Engineer: The target is primosomal replication protein N from Sphaerotilaceae: MNRVLLTAQLLERAVMRYTPAGLPALDVRLAHASQVEHAGQARQVSMEIHATAIGDVALELGRLAVGTTAEFTGFLGKQRHGKGVMLHISAFVSSPQSPELN

The starting minibinder is: SNFQKFMASFAKLLDAVEDGKSIEELKKIVEDYAKNSKAPIAKAVLSLLYRVAAENIKEGKKPEEVSDKLWDIYESFYVELAAES

Backbone model:
């Protein structure tokens, strides 16, 4: 199982690119910050991660304002350039600025 | 999932290309996937990735250029690969 759910802020978007088949693709940089329990202690987690989206998700991500926080679903895998891993985004959900609390 | 297994084999293929492994080593990665998978689209795409890699290596293309071509092919088939899983 390689499934990631990550709450992150959109820091940066590359220019939308298109595959030879004409599918949209978009590369982004995300920031995550949270506090988790690890070994019985509260720990601050802070990181930036590269991510990519392909198809309709890339179009949707292209409309997300830089600075917006969203919940990304995807998997960790090889990145196209350089060493390390990247988040391959399969979906994301961004809340309205003030969710309805009825 | 079958898509995650495809991505793992694709990553191995990319690593092998980038590391300058032999064409026979690339072929083994594809054959190992085909033995362990019932996903016909994923098998066909991975086989295509191998053939393109082998062809470009024989033409003397740089590992980075070959790797980028494989990424472009994968991305072109993303919808079909994701839907098959």
């Amino acid at each position: 199982m390689n499934r990631v759910l990550l709450t992150a802020q959109l820091l940066e978007r590359a220019v939308m690119r298109y595959t030879p088949a004409g599918l949209p693709a978009l590369d982004v940089r995300l920031a995550h910050a949270s506090q988790v329990e690890h070994a019985g202690q509260a720990r601050q987690v802070s990181m930036e991660i590269h991510a990519t989206a392909i198809g309709d998700v890339a179009l949707e991500l292209g409309r997300l304002a830089v600075g917006t926080t969203a919940e990304f679903t995807g998997f960790l895998g090889k990145q196209r350039h350089g060493k390390g891993v990247m988040l391959h985004i399969s979906a994301f959900v961004s809340s309205p600025q003030s969710p309805e609390l009825n | 999932s079958n898509f995650q297994k495809f991505m793992a084999s694709f990553a191995k293929l990319l690593d092998a290309v980038e590391d300058g492994k032999s064409i026979e080593e690339l072929k083994k990665i594809v054959e190992d996937y085909a033995k362990n998978s019932k996903a016909p689209i994923a098998k066909a795409v991975l086989s295509l990735l191998y053939r393109v890699a082998a062809e470009n290596i024989k033409e003397g293309k740089k590992p980075e250029e070959v790797s980028d071509k494989l990424w472009d092919i994968y991305e072109s088939f993303y919808v079909e690969l994701a839907a098959e899983s």

Analyst: All structures and binding outcomes here are computed predictions, not measurements.

Engineer: The first round is Q4M/W71F. Gln4, in helix 1, hydrogen-bonds to the backbone of target Asn2. Trp71, in helix 4, lies against target Lys78, Gln79, Arg80 and His88.

Analyst: The pair is predicted to be advantageous and becomes the working design. Met4 touches target Asn2 and Phe75, while the smaller Phe71 keeps target Gln79 and Arg80. Methionine's added nonpolar contact may help, though either change could be responsible.

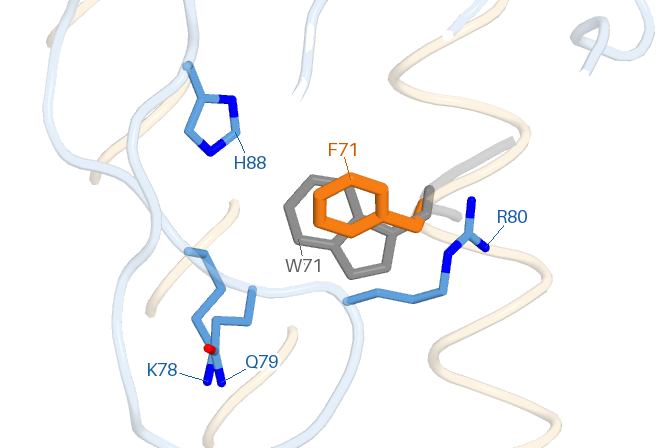
W71F beside target Lys78, Gln79, Arg80 and His88, with the old side chain gray, the new orange and the target blue. Throughout, dashed lines are the polar contacts of just the one model drawn; a bond that most other predictions lack is treated as absent in the text.

Engineer: What about A11Y/Y78S? Binder Ala11 touches target Lys78, and binder Tyr78 rests on target Ile54.

Analyst: A weaker binder is expected. Tyr11 reaches target Gly77 and hydrogen-bonds to target Lys78's backbone, but Ser78 hardly reaches target Ile54. Losing the ring may outweigh the gains.

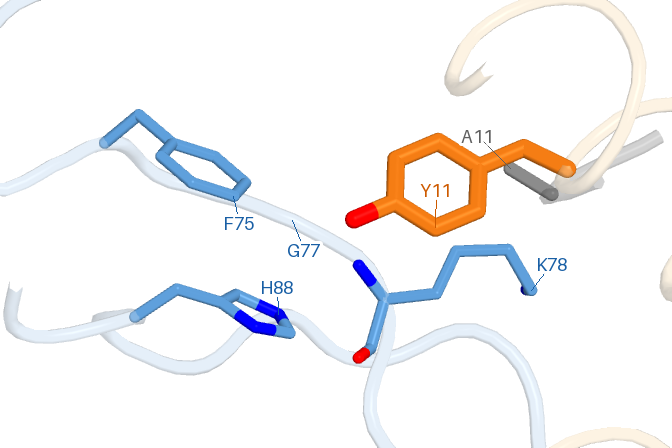
A11Y with target Phe75, Gly77, Lys78 and His88.

Engineer: And D68S/Y74L? Asp68 forms a salt bridge with target Arg80 and contacts target His81. Tyr74 grazes target Ile54, Phe75 and His88.

Analyst: That is predicted to be damaging. Ser68 hydrogen-bonds to target Arg80 but cannot pair with its charge, a plausible cost. Leu74 makes no lasting contact.

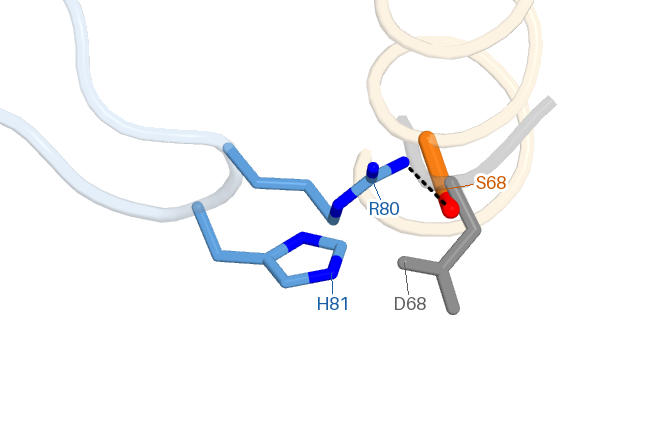
D68S with target Arg80 and His81.

Engineer: In E24D/V79L, Glu24 sits in helix 2, off the interface, and Val79 touches target Leu23.

Analyst: The changes are predicted to be tolerated, without gain, so neither is kept. Asp24 stays out of contact, and Leu79 offers target Leu23 a similar nonpolar partner.

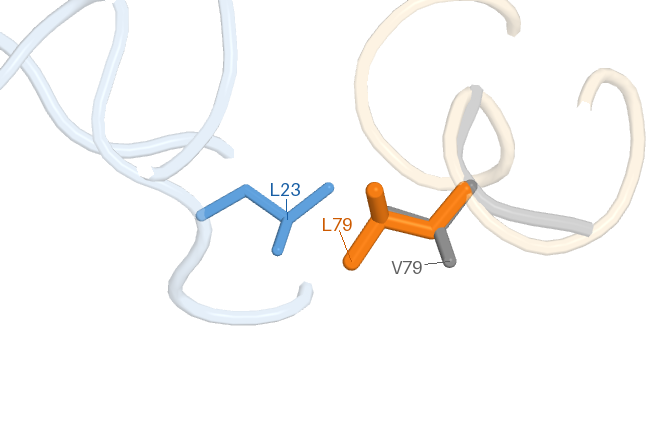
V79L beside target Leu23.

Engineer: How does K12E/L14V fare? Lys12 has no stable target contact, while Leu14 leans on target Lys78.

Analyst: Predicted binding is about the same, and the working design stands. Glu12 remains free of the target, and the shorter Val14 apparently suffices to meet target Lys78.

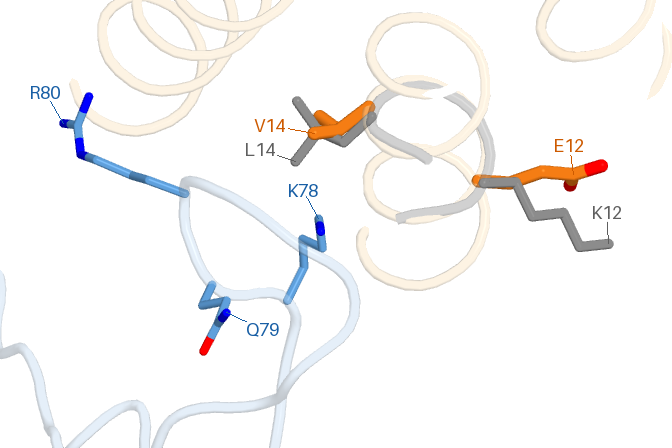
L14V and K12E with target Lys78, Gln79 and Arg80.

Engineer: What of F71E/S76T? Phe71 lies against target Gln79 and Arg80, and Ser76 hydrogen-bonds to target Ala21's backbone.

Analyst: A far weaker binder is expected, with no reliable placement on the target. Glutamate may be a poor substitute for a packed ring, or threonine's extra methyl may crowd the target loop.

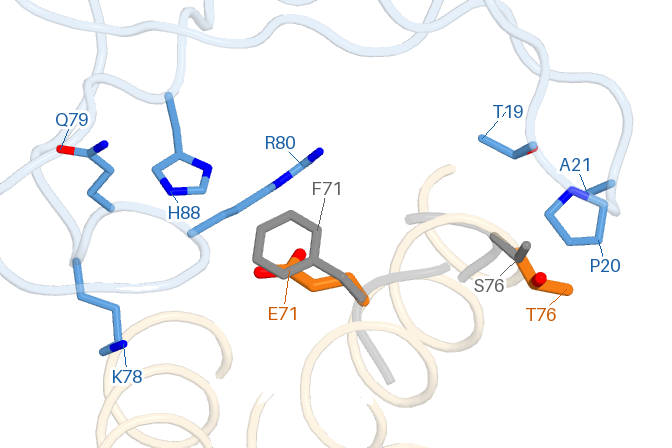
F71E and S76T with target Thr19 to Ala21, Lys78 to Arg80, and His88.

Engineer: And A11Y/V79Q, where the old residues touch target Lys78 and Leu23, respectively?

Analyst: This is predicted to be damaging. Tyr11 again bonds to target Lys78's backbone, but binder Met4 and Met7 lose target Phe75. Gln79 puts a polar group by target Leu23. Tyrosine may displace helix 1, though neither round isolates it.

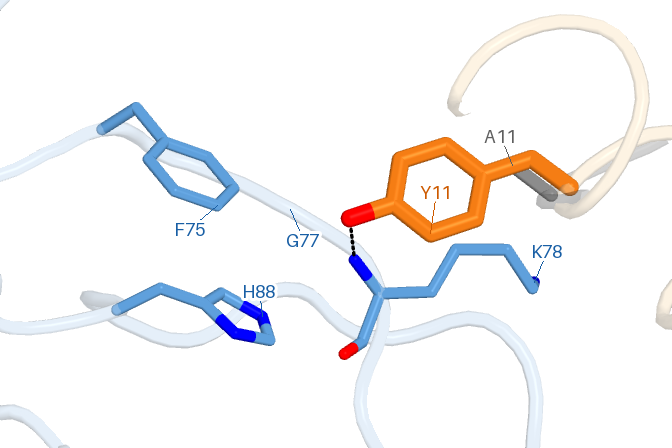
A11Y near target Phe75, Gly77, Lys78 and His88.

Engineer: Take D15N/D72F. Asp15 forms a salt bridge with target Lys78. Asp72 forms one with target Arg80 and touches target Pro20.

Analyst: Expect a weaker binder. Asn15 touches target Lys78 and Lys83, and Phe72 keeps target Pro20, but those salt bridges vanish, as does binder Asp68's with target Arg80. This basic patch probably needs acidic partners.

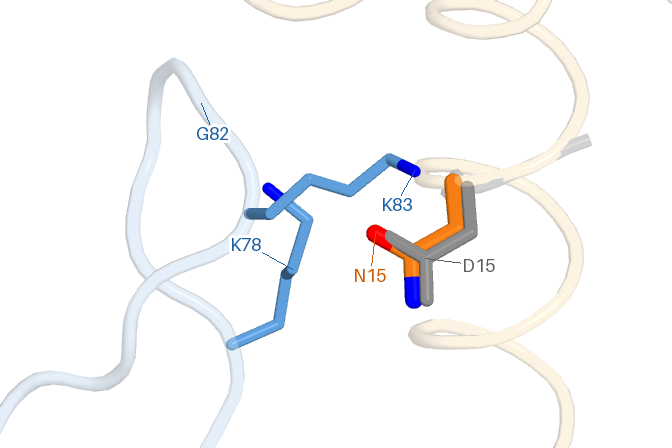
D15N with target Lys78, Gly82 and Lys83.

Engineer: What about R51E/Y74M/Y78F? Arg51, in helix 3, is off the interface, Tyr74 only brushes the target, and Tyr78 rests on target Ile54.

Analyst: The set is predicted to be advantageous and is carried forward. Binder Phe78 meets target Ile54, Phe75 and His88, while Met74 grazes that histidine and Glu51 stays clear. Shedding the hydroxyl may let ring 78 settle into this largely nonpolar patch, although the other changes could contribute.

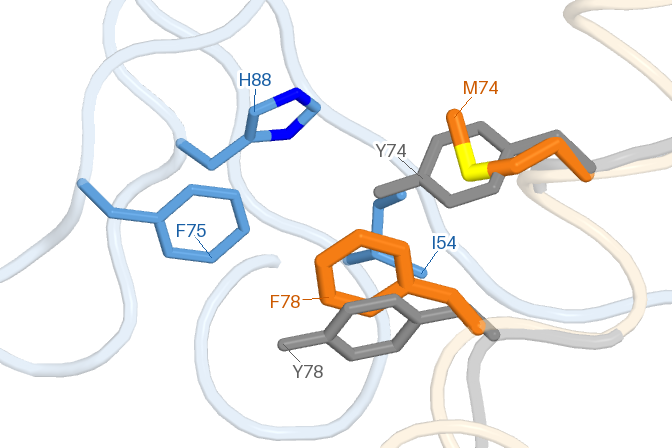
Y78F and Y74M with target Ile54, Phe75 and His88.

Engineer: And D68Q/E75R? Asp68 bonds to target Arg80 and His81, and binder Glu75 forms salt bridges with target Arg17 and Arg80.

Analyst: It is predicted to be severely damaging, and no dependable complex emerges. Removing one negative charge and reversing another beside these arginines likely turns attraction into repulsion.

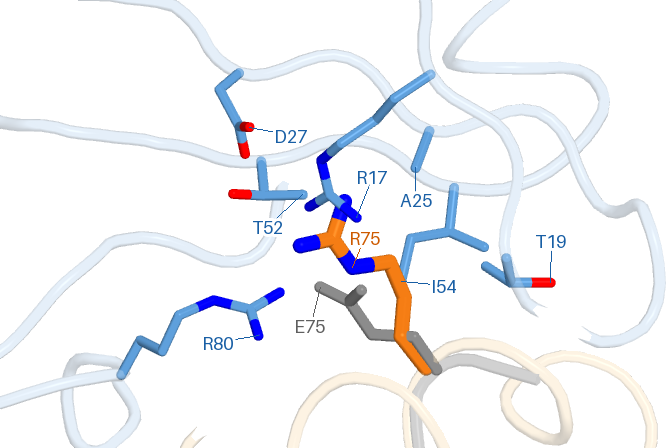
E75R laid onto the earlier design's pose, with target residues including Arg17, Thr19, Ile54 and Arg80.

Engineer: In F71L/S76N, Phe71 starts against target Arg80, and Ser76 hydrogen-bonds to target Thr19 and Ala21.

Analyst: A much weaker binder is expected, again without a trustworthy placement. Position 71 may need a ring, or position 76 a small residue. They change together in both rounds, so the cause stays open.

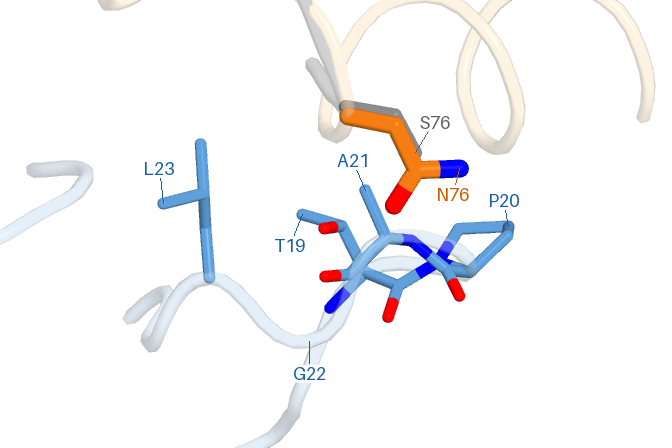
S76N laid onto the earlier design's pose, with target Thr19 through Leu23.

Engineer: M4Q/F78Y restores starting residues. Met4 touches target Asn2 and Phe75, and Phe78 touches target Ile54, Phe75 and His88.

Analyst: The reversal is predicted to be damaging. Gln4 regains its bond to target Asn2's backbone, and Tyr78 keeps only target Ile54. Both lose target Phe75, suggesting that covering this ring matters.

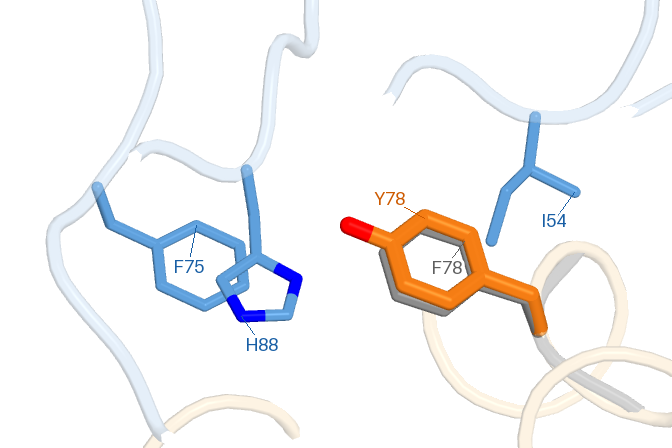
F78Y with target Ile54, Phe75 and His88.

Engineer: How about M4Y/M74Q? Met4 has those same partners, and Met74 skims target His88.

Analyst: Predicted binding is weaker. Tyr4 keeps both partners and bonds to target Asn2's backbone, but binder Met7 loses target Phe75, and Gln74 makes no lasting contact. The bulkier tyrosine may disturb neighboring packing.

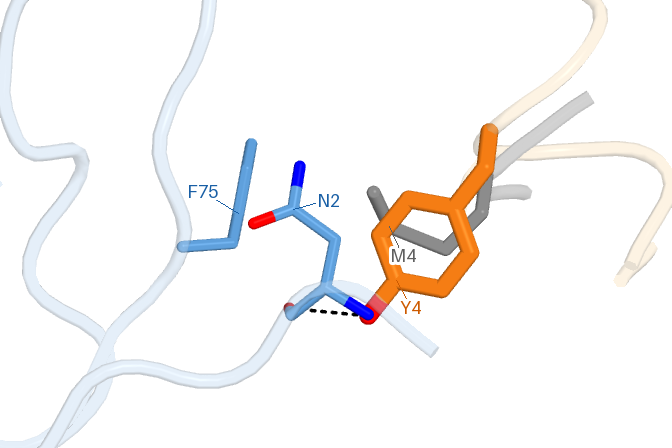
M4Y with target Asn2 and Phe75.

Engineer: And L14V/V79L? Leu14 meets target Lys78, while Val79 now scarcely reaches target Leu23.

Analyst: This is expected to be a stronger binder and becomes the working design. Val14 keeps its contact, Leu79 packs against target Leu23, and binder Phe71 gains target Lys78 and Gln79. Leucine may close a gap. Both changes appear in earlier neutral rounds, so context seems to matter.

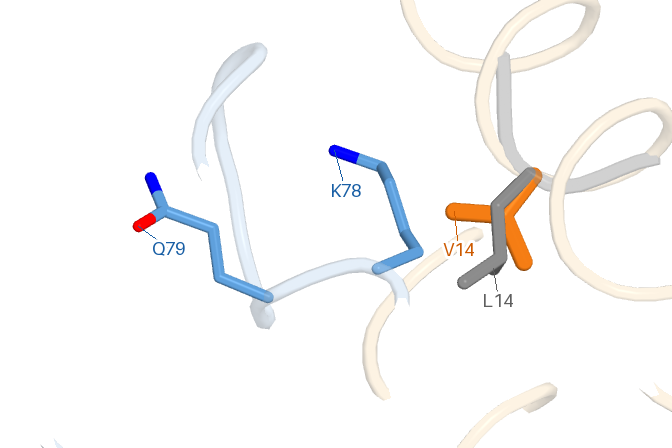
L14V with target Lys78 and Gln79.

Engineer: What of D72I/F78V? Asp72 contacts target Pro20 and Arg80, and Phe78 covers target Ile54, Phe75 and His88.

Analyst: The pair is predicted to be very damaging. Ile72 keeps only target Pro20, and Val78 only target Ile54. Losing a salt bridge and aromatic packing together probably explains the large drop.

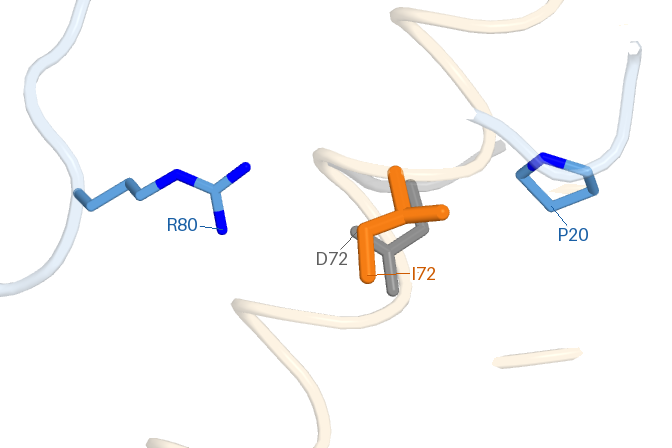
D72I with target Pro20 and Arg80.

Engineer: In V30A/K69L, neither Val30 in helix 2 nor Lys69 in helix 4 holds a target contact.

Analyst: The changes are predicted to be advantageous, and both are kept. Neither new residue engages the target, so the contacts don't explain the gain.

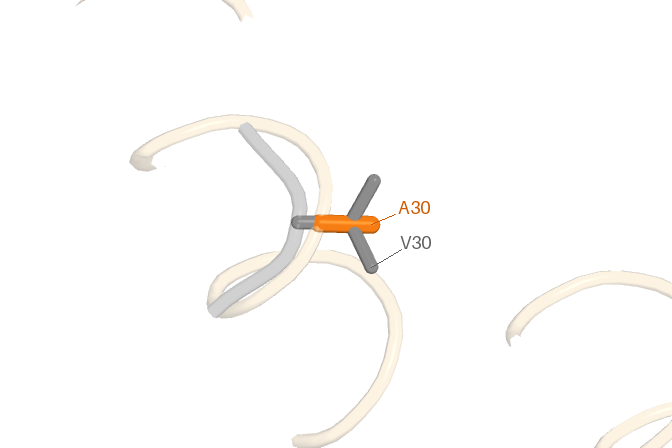
V30A, with no target residue near enough to draw.

Engineer: And L79P/S85D? Leu79 rests on target Leu23, and Ser85, in a loop, is off the interface.

Analyst: A weaker binder is expected. Pro79 still touches target Leu23 and Asp85 stays clear, but binder Met7 loses target His88. Proline, lacking a backbone amide hydrogen, may distort helix 4.

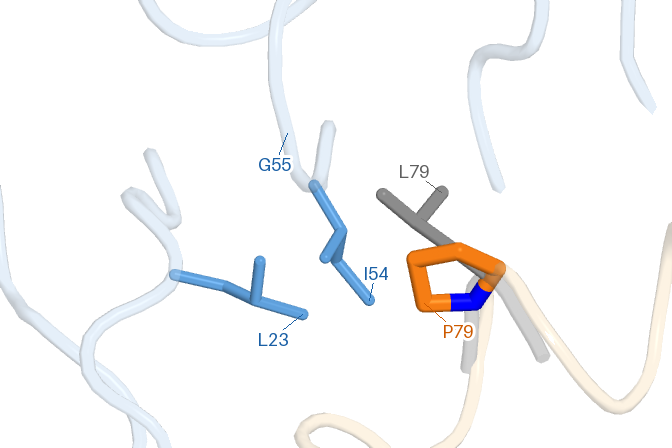
L79P with target Leu23, Ile54 and Gly55.

Engineer: Which design comes out best?

Analyst: The one carrying Q4M/L14V/V30A/R51E/K69L/W71F/Y74M/Y78F/V79L, expected to be a far stronger binder than the start, with a confidently predicted interface: SNFMKFMASFAKLVDAVEDGKSIEELKKIAEDYAKNSKAPIAKAVLSLLYEVAAENIKEGKKPEEVSDLLFDIMESFFLELAAES

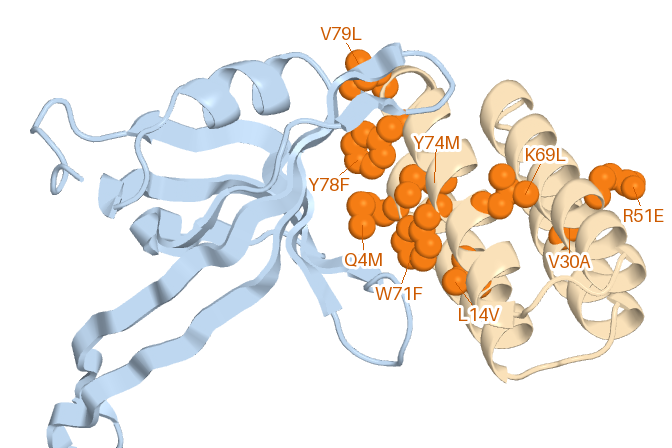
The final complex, with the target pale blue, the binder pale orange and side chains that differ from the start as orange spheres.

Engineer: What does this target want from a binder?

Analyst: The predictions favor acidic and nonpolar side chains along helices 1 and 4, though grouped changes leave individual roles inferred. Binder Asp68, Asp72 and Glu75 surround target Arg80, with Glu75 also reaching target Arg17. Binder Asp15, Glu18 and Asp19 pair with the patch formed by target Lys78 and Lys83.

For packing, they favor binder Phe3, Met4 and Met7 on target Phe75, and phenylalanine at binder position 78 against target Ile54, Phe75 and His88. Binder Phe71 suits target Lys78 through Arg80, and binder Leu79 suits target Leu23. Compact residues fit at binder positions 11, 14 and 76, where serine bonds to target Ala21's backbone.

They argue against neutralizing or reversing the binder's interface acids, shrinking Phe78 or restoring its hydroxyl, replacing Phe71 and Ser76 together, and placing tyrosine at 4 or 11, or glutamine or proline at 79.